Researcher: The target is the antitoxin component domain protein of a Bifidobacteriaceae toxin-antitoxin system: MSKSNKTNDMVHVAAIRKYLRTAEKFITNVNFDEFTQDEEKQYAVAHAIEQAGENVKKLSTSFRKNVNNVEWREIAGMRDCIVHNYEGIDLEILYFSVKQDSKKVIEILTEYIDKNKEFYNDDLVDFTRVNKPID

The starting binder is a nanobody: QVQLQESGGGLVQPGGSLRLSCAASGDIPSILARGWYRQSPGKQRELVATISPFLSNEHVYSVKGRFTISRENAKNAWYLQMNSLKPEDTGVYYCHAMVSGRPGSWGQGTQVTVSS

Structure prediction before any mutation:
Amino acid sequence: MSKSNKTNDMVHVAAIRKYLRTAEKFITNVNFDEFTQDEEKQYAVAHAIEQAGENVKKLSTSFRKNVNNVEWREIAGMRDCIVHNYEGIDLEILYFSVKQDSKKVIEILTEYIDKNKEFYNDDLVDFTRVNKPID
Amino acid sequence: QVQLQESGGGLVQPGGSLRLSCAASGDIPSILARGWYRQSPGKQRELVATISPFLSNEHVYSVKGRFTISRENAKNAWYLQMNSLKPEDTGVYYCHAMVSGRPGSWGQGTQVTVSS
């Protein structure tokens, strides 16, 4: 069960990192004023954060306790805010959460992946753009 | 619901310091993010500082490097330390909380005046 939890957690860790990288990419050269004027980027960033939060909800309790330097509840809560009240989302908090915090969270998740590589399927690591099923 | 109350504003000379406090009450577990905003005369409200919503450590984003935000969970409070104050820092300062499932909560504001 411990190995099963780590295998399942790794799927979600990889997804969270991917979506945070995607959100970062969307605003790399975009200041906040530009972000407030670009509804397409607003939706794209919100979707990426929503997907990250969805994957956070699927992480095991053990994982969240062991990796306790990330505010998992707050990330999942942002997903709930987006899903239930998109019009009430605070664009400043959305933008600055990505701009300021996502790089460090990505680094924390990368360190976890590097320390737990035996739970990676090579297909998980190799495909970043491909869900490859087979069989 | 979440209620917020600011304190610590006042009149200060250029180069001085102030420490603003925000006390939260009500549904504290619903708070997802904490910050400070200000509104200068004739301008729109702007973000001053925010505590990281994703990281455990106190992590500051501040428009001016002279301002530091911090939190004290035991008191359900967060603070804005403002140093080396300048006349352009004059305005009404508001604490803000992003709240799960609701519009964010705002304090009523506290006046900061920096003048000779």

Where do they meet?

Modeller: On a mostly helical surface. The binder's CDR1 lies against target R73, E74 and G77, CDR2 reaches target I75, D101 and V105, and CDR3 touches target C81 and I93. Numbering is sequential along each chain, not an antibody scheme. All structures and outcomes here are computed, with no experimental measurement behind them.

Researcher: Binder S52 hydrogen-bonds to target D101, and P53 rests on target S97. Tighter or looser binding after S52N/P53R?

Modeller: Looser, as predicted, with no reliable bound arrangement. Losing proline's rigidity may unsettle CDR2, but either replacement could be responsible.

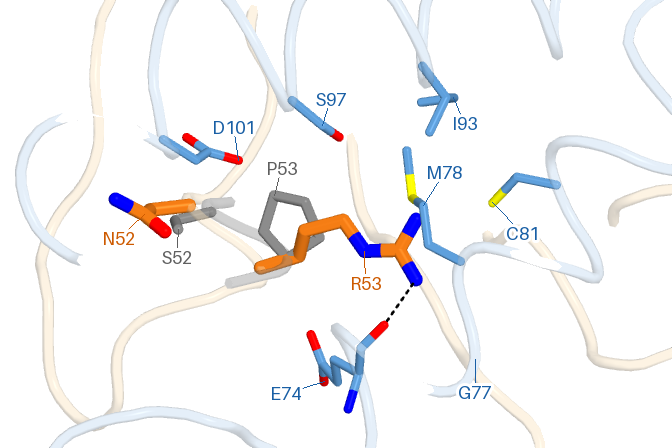
S52N/P53R is shown with old side chains gray, new ones orange and target residues, including S97 and D101, blue. Each close-up shows one of several predicted models, with close polar atoms joined by dashes; the discussion ignores those that don't recur across predictions.

Researcher: Binder F54 lies against target I75, M78, S97, D101 and V105, its backbone hydrogen-bonded to that of E71. How would F54L fare against the parent, our best design so far?

Modeller: Likely worse, and its placement is uncertain. Leucine is still hydrophobic, but probably fills this space less well than the broad ring.

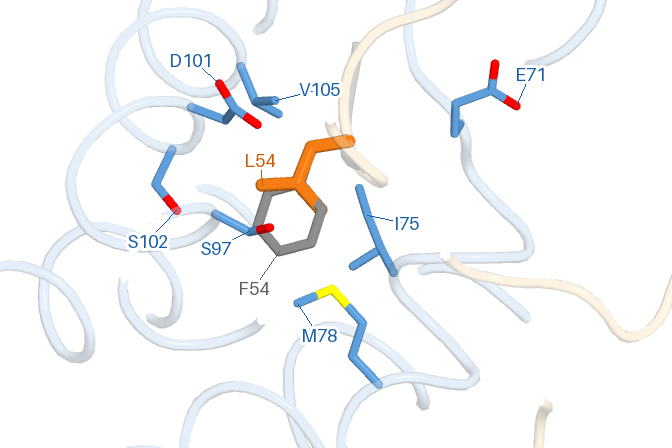
F54L is shown among target I75, M78, D101 and V105.

Researcher: Would P29D/F54Y/S100R help or hurt? Besides that ring, it replaces binder P29, which makes a backbone hydrogen bond to target R73, and binder S100, which has no steady partner.

Modeller: It is predicted to hurt, and no convincing complex emerges. Tyrosine's hydroxyl may be awkward among hydrophobic neighbours, though the three effects cannot be separated.

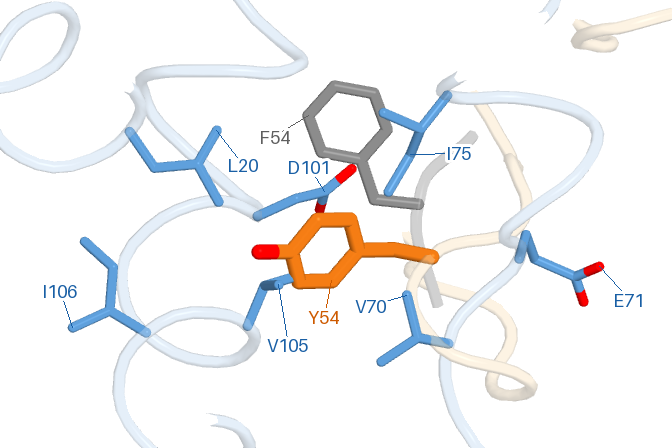
F54Y is laid onto the parent's pose near target L20, I75 and V105.

Researcher: Binder S56 only grazes target E71. What is the expected affinity change for S56P?

Modeller: None to speak of is expected. Proline settles against the target loop at N69, V70 and E71, but the wider contact brings no evident gain. The starting design remains the parent.

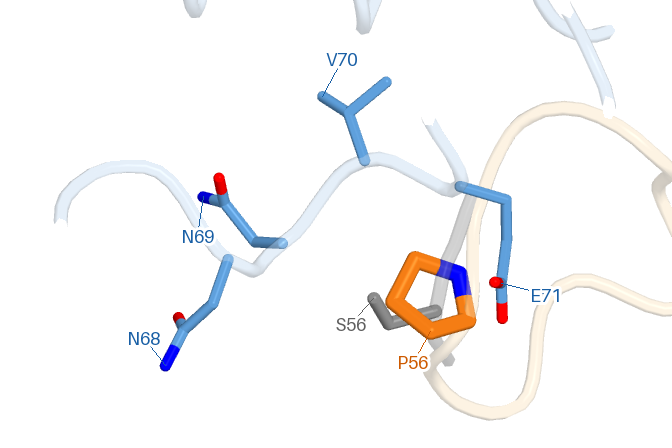
S56P is shown beside target N69, V70 and E71.

Researcher: Binder L32 touches target E74 and G77, while S52 has its bond to target D101. Where does L32V/S52R stand?

Modeller: Ahead in predicted binding, so it becomes the parent. Valine sits against target G77, M78 and C81. Arginine runs along target I93, F96 and S97, hydrogen-bonds to Q100 and forms a salt bridge with D101. Its long stem and charged tip seem suited to a hydrophobic patch ending in an acid, although this design alone cannot assign the credit. Binder P53 also trades target S97 for E74, and binder F54 reaches target L20.

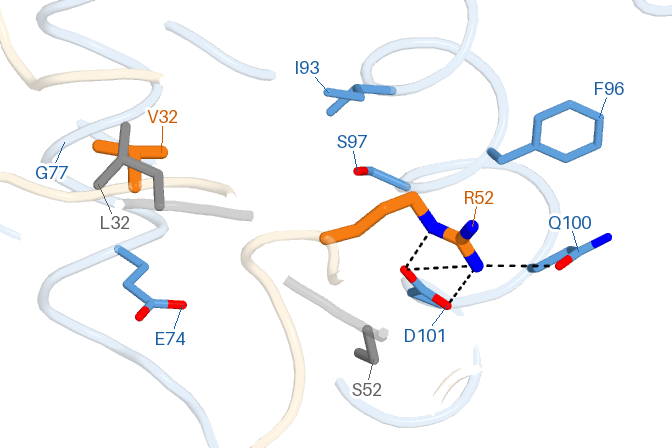
L32V/S52R is shown with target G77, I93, F96, Q100 and D101.

Researcher: In this parent, binder V99 brushes target C81, and binder S100 touches target G77 and hydrogen-bonds to D80. Tighter or looser after V99L/S100R?

Modeller: Much looser, by prediction, with no dependable placement. Losing serine's bond is a plausible cause, but both CDR3 residues change together.

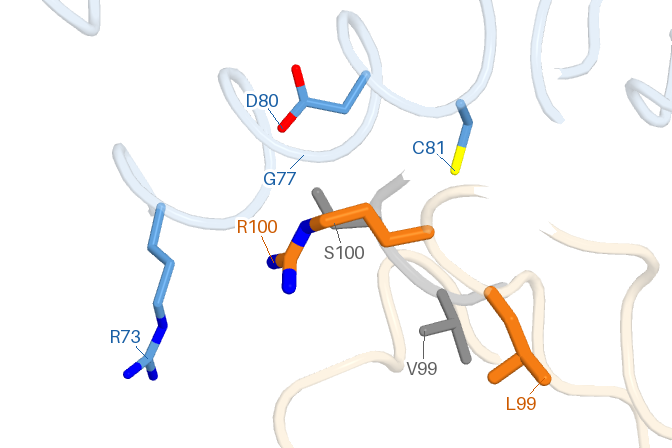
V99L/S100R is shown near target G77, D80 and C81.

Researcher: Binder R52 spans the target from I93 to D101. Were the binder to carry the reversion R52S, how would it fare?

Modeller: Likely worse than the parent. Serine still hydrogen-bonds to target D101, but loses the salt bridge, the bond to Q100 and the stem's packing. Since binder V32 stays, this isolates a contribution from arginine.

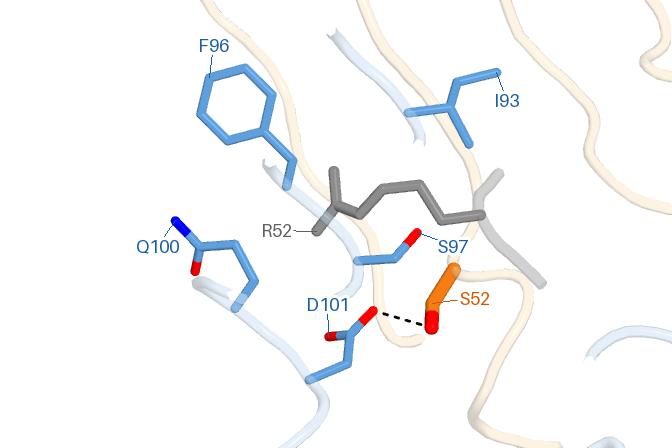
R52S is shown against target I93, F96, S97, Q100 and D101.

Researcher: Would V32I/R52S/S56P help or hurt? Alongside that arginine, binder V32 touches target G77, M78 and C81, and binder S56 now touches target N69 and E71.

Modeller: Hurt, in the prediction. Isoleucine adds target E74, serine keeps only a bond to D101, and proline meets N69. Removing arginine could be explanation enough.

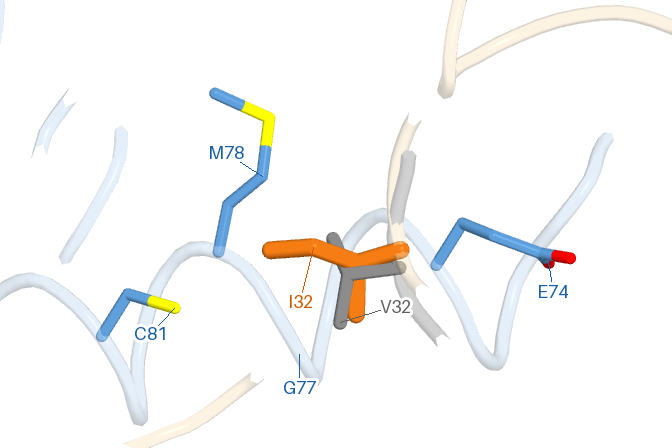
V32I is shown with target E74, G77, M78 and C81.

Researcher: What affinity change is expected for S100R alone, replacing the serine that contacts target G77 and D80?

Modeller: A large predicted decrease, with no trustworthy bound structure. Arginine beside an aspartate sounds attractive, but this spot probably needs a small side chain that hydrogen-bonds at close range.

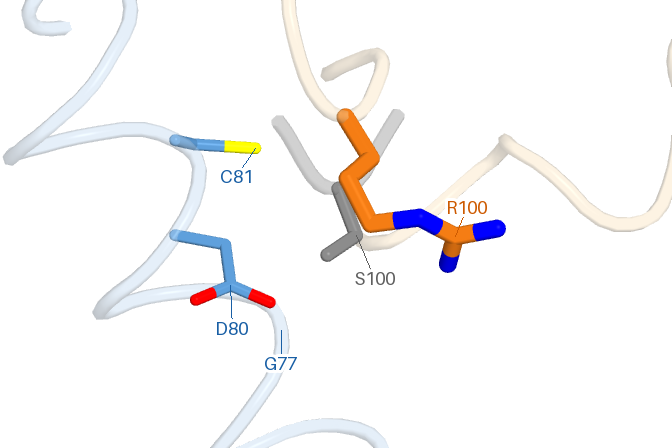
S100R is shown beside target G77, D80 and C81.

Researcher: Binder M98 nestles against target C81, I89 and I93. Where does M98F stand relative to the parent?

Modeller: Far behind in predicted binding, and its contacts cannot be assigned. A rigid ring may not fit where flexible methionine does.

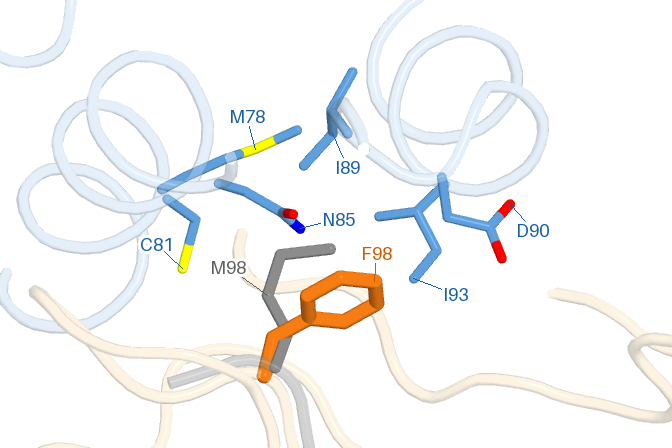
M98F is shown among target C81, I89 and I93.

Researcher: Binder V32 and M98 both touch target C81. Tighter or looser after V32I/M98L?

Modeller: Much looser, as modelled, with no settled pose. Extra bulk at 32 or branching at 98 could spoil their packing. An earlier design accommodates I32, which casts some suspicion on leucine without isolating it.

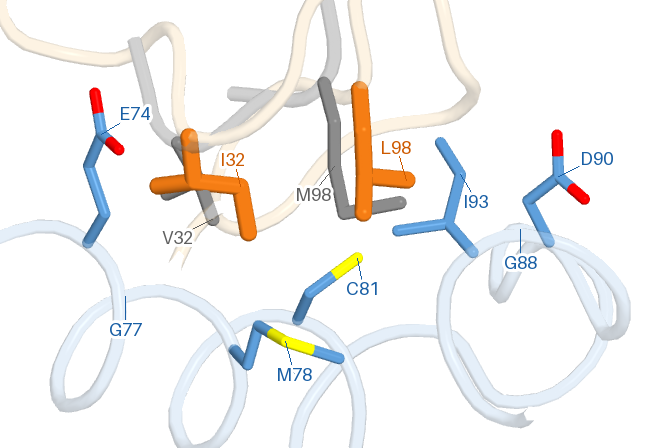
V32I/M98L is shown with target G77, M78, C81 and I93.

Researcher: How would V32I/S56P/M98L fare, also replacing the serine against target N69 and E71?

Modeller: Likely far worse than the parent, again without a clear placement. Proline in CDR2 apparently cannot compensate for the other two replacements.

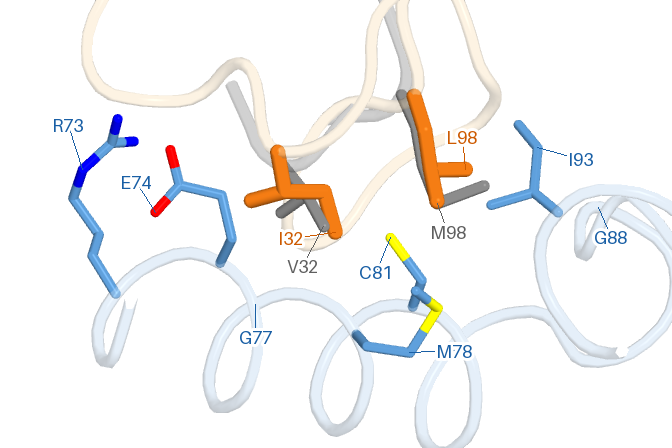
V32I/M98L is shown near target E74, M78, C81 and I93.

Researcher: Would S56N help or hurt at that same contact with target N69 and E71?

Modeller: Neither, really, by prediction, so the parent stays. Asparagine touches just target E71. Position 56 seems tolerant, since proline alone also makes little difference in the starting design.

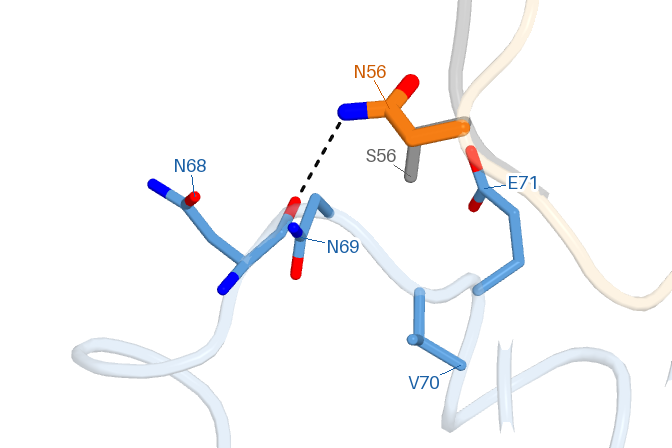
S56N is shown beside target N69, V70 and E71.

Researcher: What is the expected affinity change for M98L/S100R, replacing the methionine against target C81, I89 and I93 and the serine bonded to D80?

Modeller: A large computed decrease, with no reliable contacts to describe. S100R is strongly unfavorable by itself, so this says little about leucine.

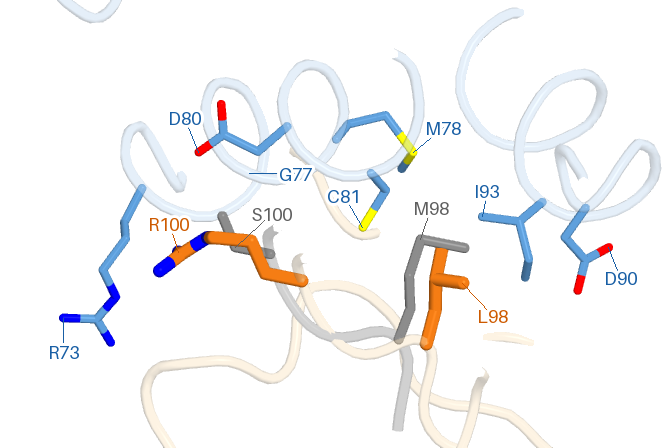
M98L/S100R is shown with target D80, C81 and I93.

Researcher: Binder R52 pairs with target D101, P53 rests on target E74, and V99 skims target C81. Where does R52F/P53Y/V99S stand?

Modeller: Far behind the parent in modelled binding, with its position unresolved. Phenylalanine cannot make arginine's polar bonds, and two new rings may crowd CDR2, though the individual costs are unknown.

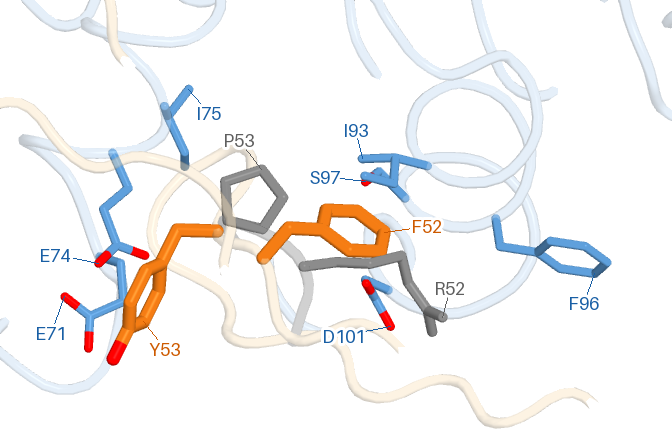
R52F/P53Y is laid onto the parent's pose near target E74, F96 and D101.

Researcher: Binder P29 touches target R73 and makes a backbone hydrogen bond to it, S56 meets target N69 and E71, and binder E58 has no lasting contact. Tighter or looser after P29R/S56P/E58N?

Modeller: Tighter, as predicted, and this becomes the parent. Arginine keeps both interactions with target R73, despite bringing like charges together. Proline covers target N69, V70 and E71, and asparagine hydrogen-bonds to D101. Exchanging an acid for a neutral donor near that aspartate may help, but no single replacement can claim the gain.

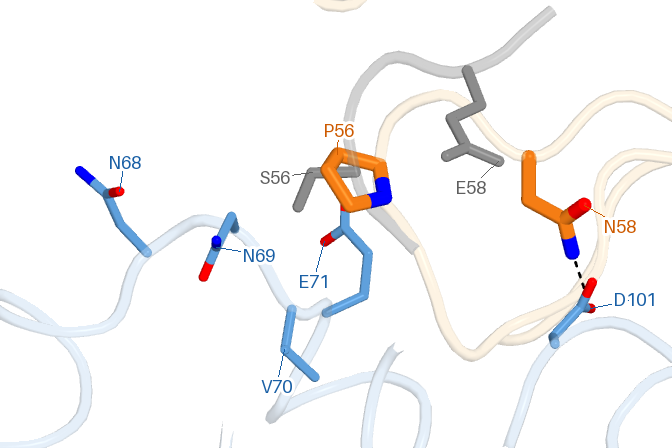
S56P/E58N is shown with target N69, V70, E71 and D101.

Researcher: Binder V99 has only a glancing contact with target C81. How would V99L fare?

Modeller: Likely better than the parent, and it is carried forward. Leucine still hardly reaches target C81, while binder P56 loses target V70 and binder N58 loses its bond to target D101. The contacts do not explain the gain. It does suggest that arginine accounts for the poor showing of V99L/S100R, although the parent differs.

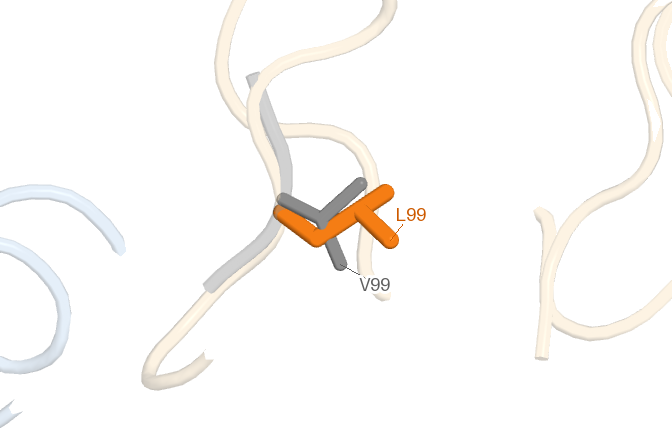
V99L is shown with no target residue close enough to draw.

Researcher: Binder S100 still hydrogen-bonds to target D80. Would S100R help or hurt in this parent?

Modeller: It is predicted to hurt badly, and no credible pose appears. The replacements elsewhere seemingly leave the preference for serine intact.

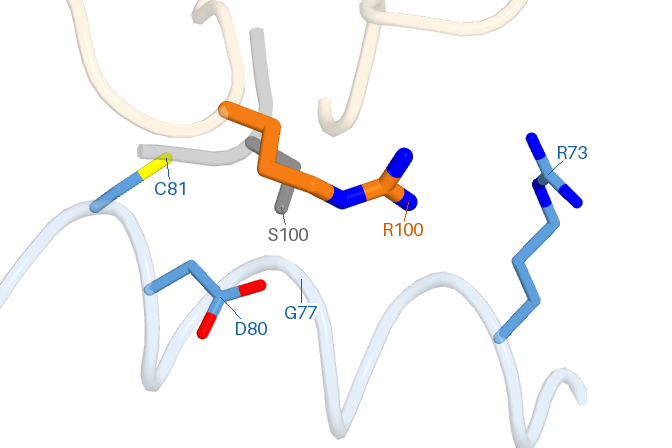
S100R is shown near target R73, G77, D80 and C81.

Researcher: Which design is best overall?

Modeller: The one carrying P29R/L32V/S52R/S56P/E58N/V99L. It is predicted to bind far better than the start, with a confidently modelled interface. Its sequence is: QVQLQESGGGLVQPGGSLRLSCAASGDIRSIVARGWYRQSPGKQRELVATIRPFLPNNHVYSVKGRFTISRENAKNAWYLQMNSLKPEDTGVYYCHAMLSGRPGSWGQGTQVTVSS

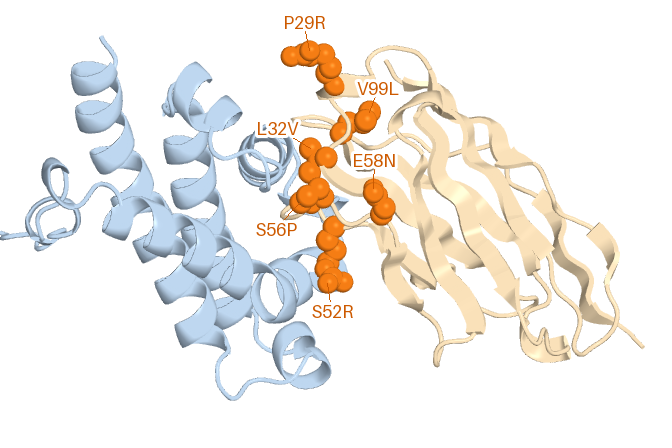
The whole final complex is shown with the target pale blue, the binder pale orange and side chains that differ from the start as orange spheres.

Researcher: What does this target want from a binder?

Modeller: In CDR2, the predictions favor arginine at 52, lying across target I93 and F96 to reach Q100 and D101, and phenylalanine at 54, against target L20, I75 and V105. In CDR3, they favor flexible, hydrophobic methionine at 98 against target C81 and I93, and small, polar serine at 100 for target D80. Leucine is preferred to valine at 99, for reasons the contacts leave open.

Around that core, binder V32 touches target G77 and M78, binder R34 and framework R71 form salt bridges with target E74, and R71 also pairs with target E71. Those two arginines are never varied. Binder R29, P56 and N58 are favored as a group, while position 56 alone seems permissive.

The predictions argue most strongly against arginine at binder position 100 and phenylalanine at 98, and also against shortening 52 to serine or replacing the ring at 54 with leucine. Leucine at 98 and bulky residues at 53 look risky too, though they appear only alongside other replacements.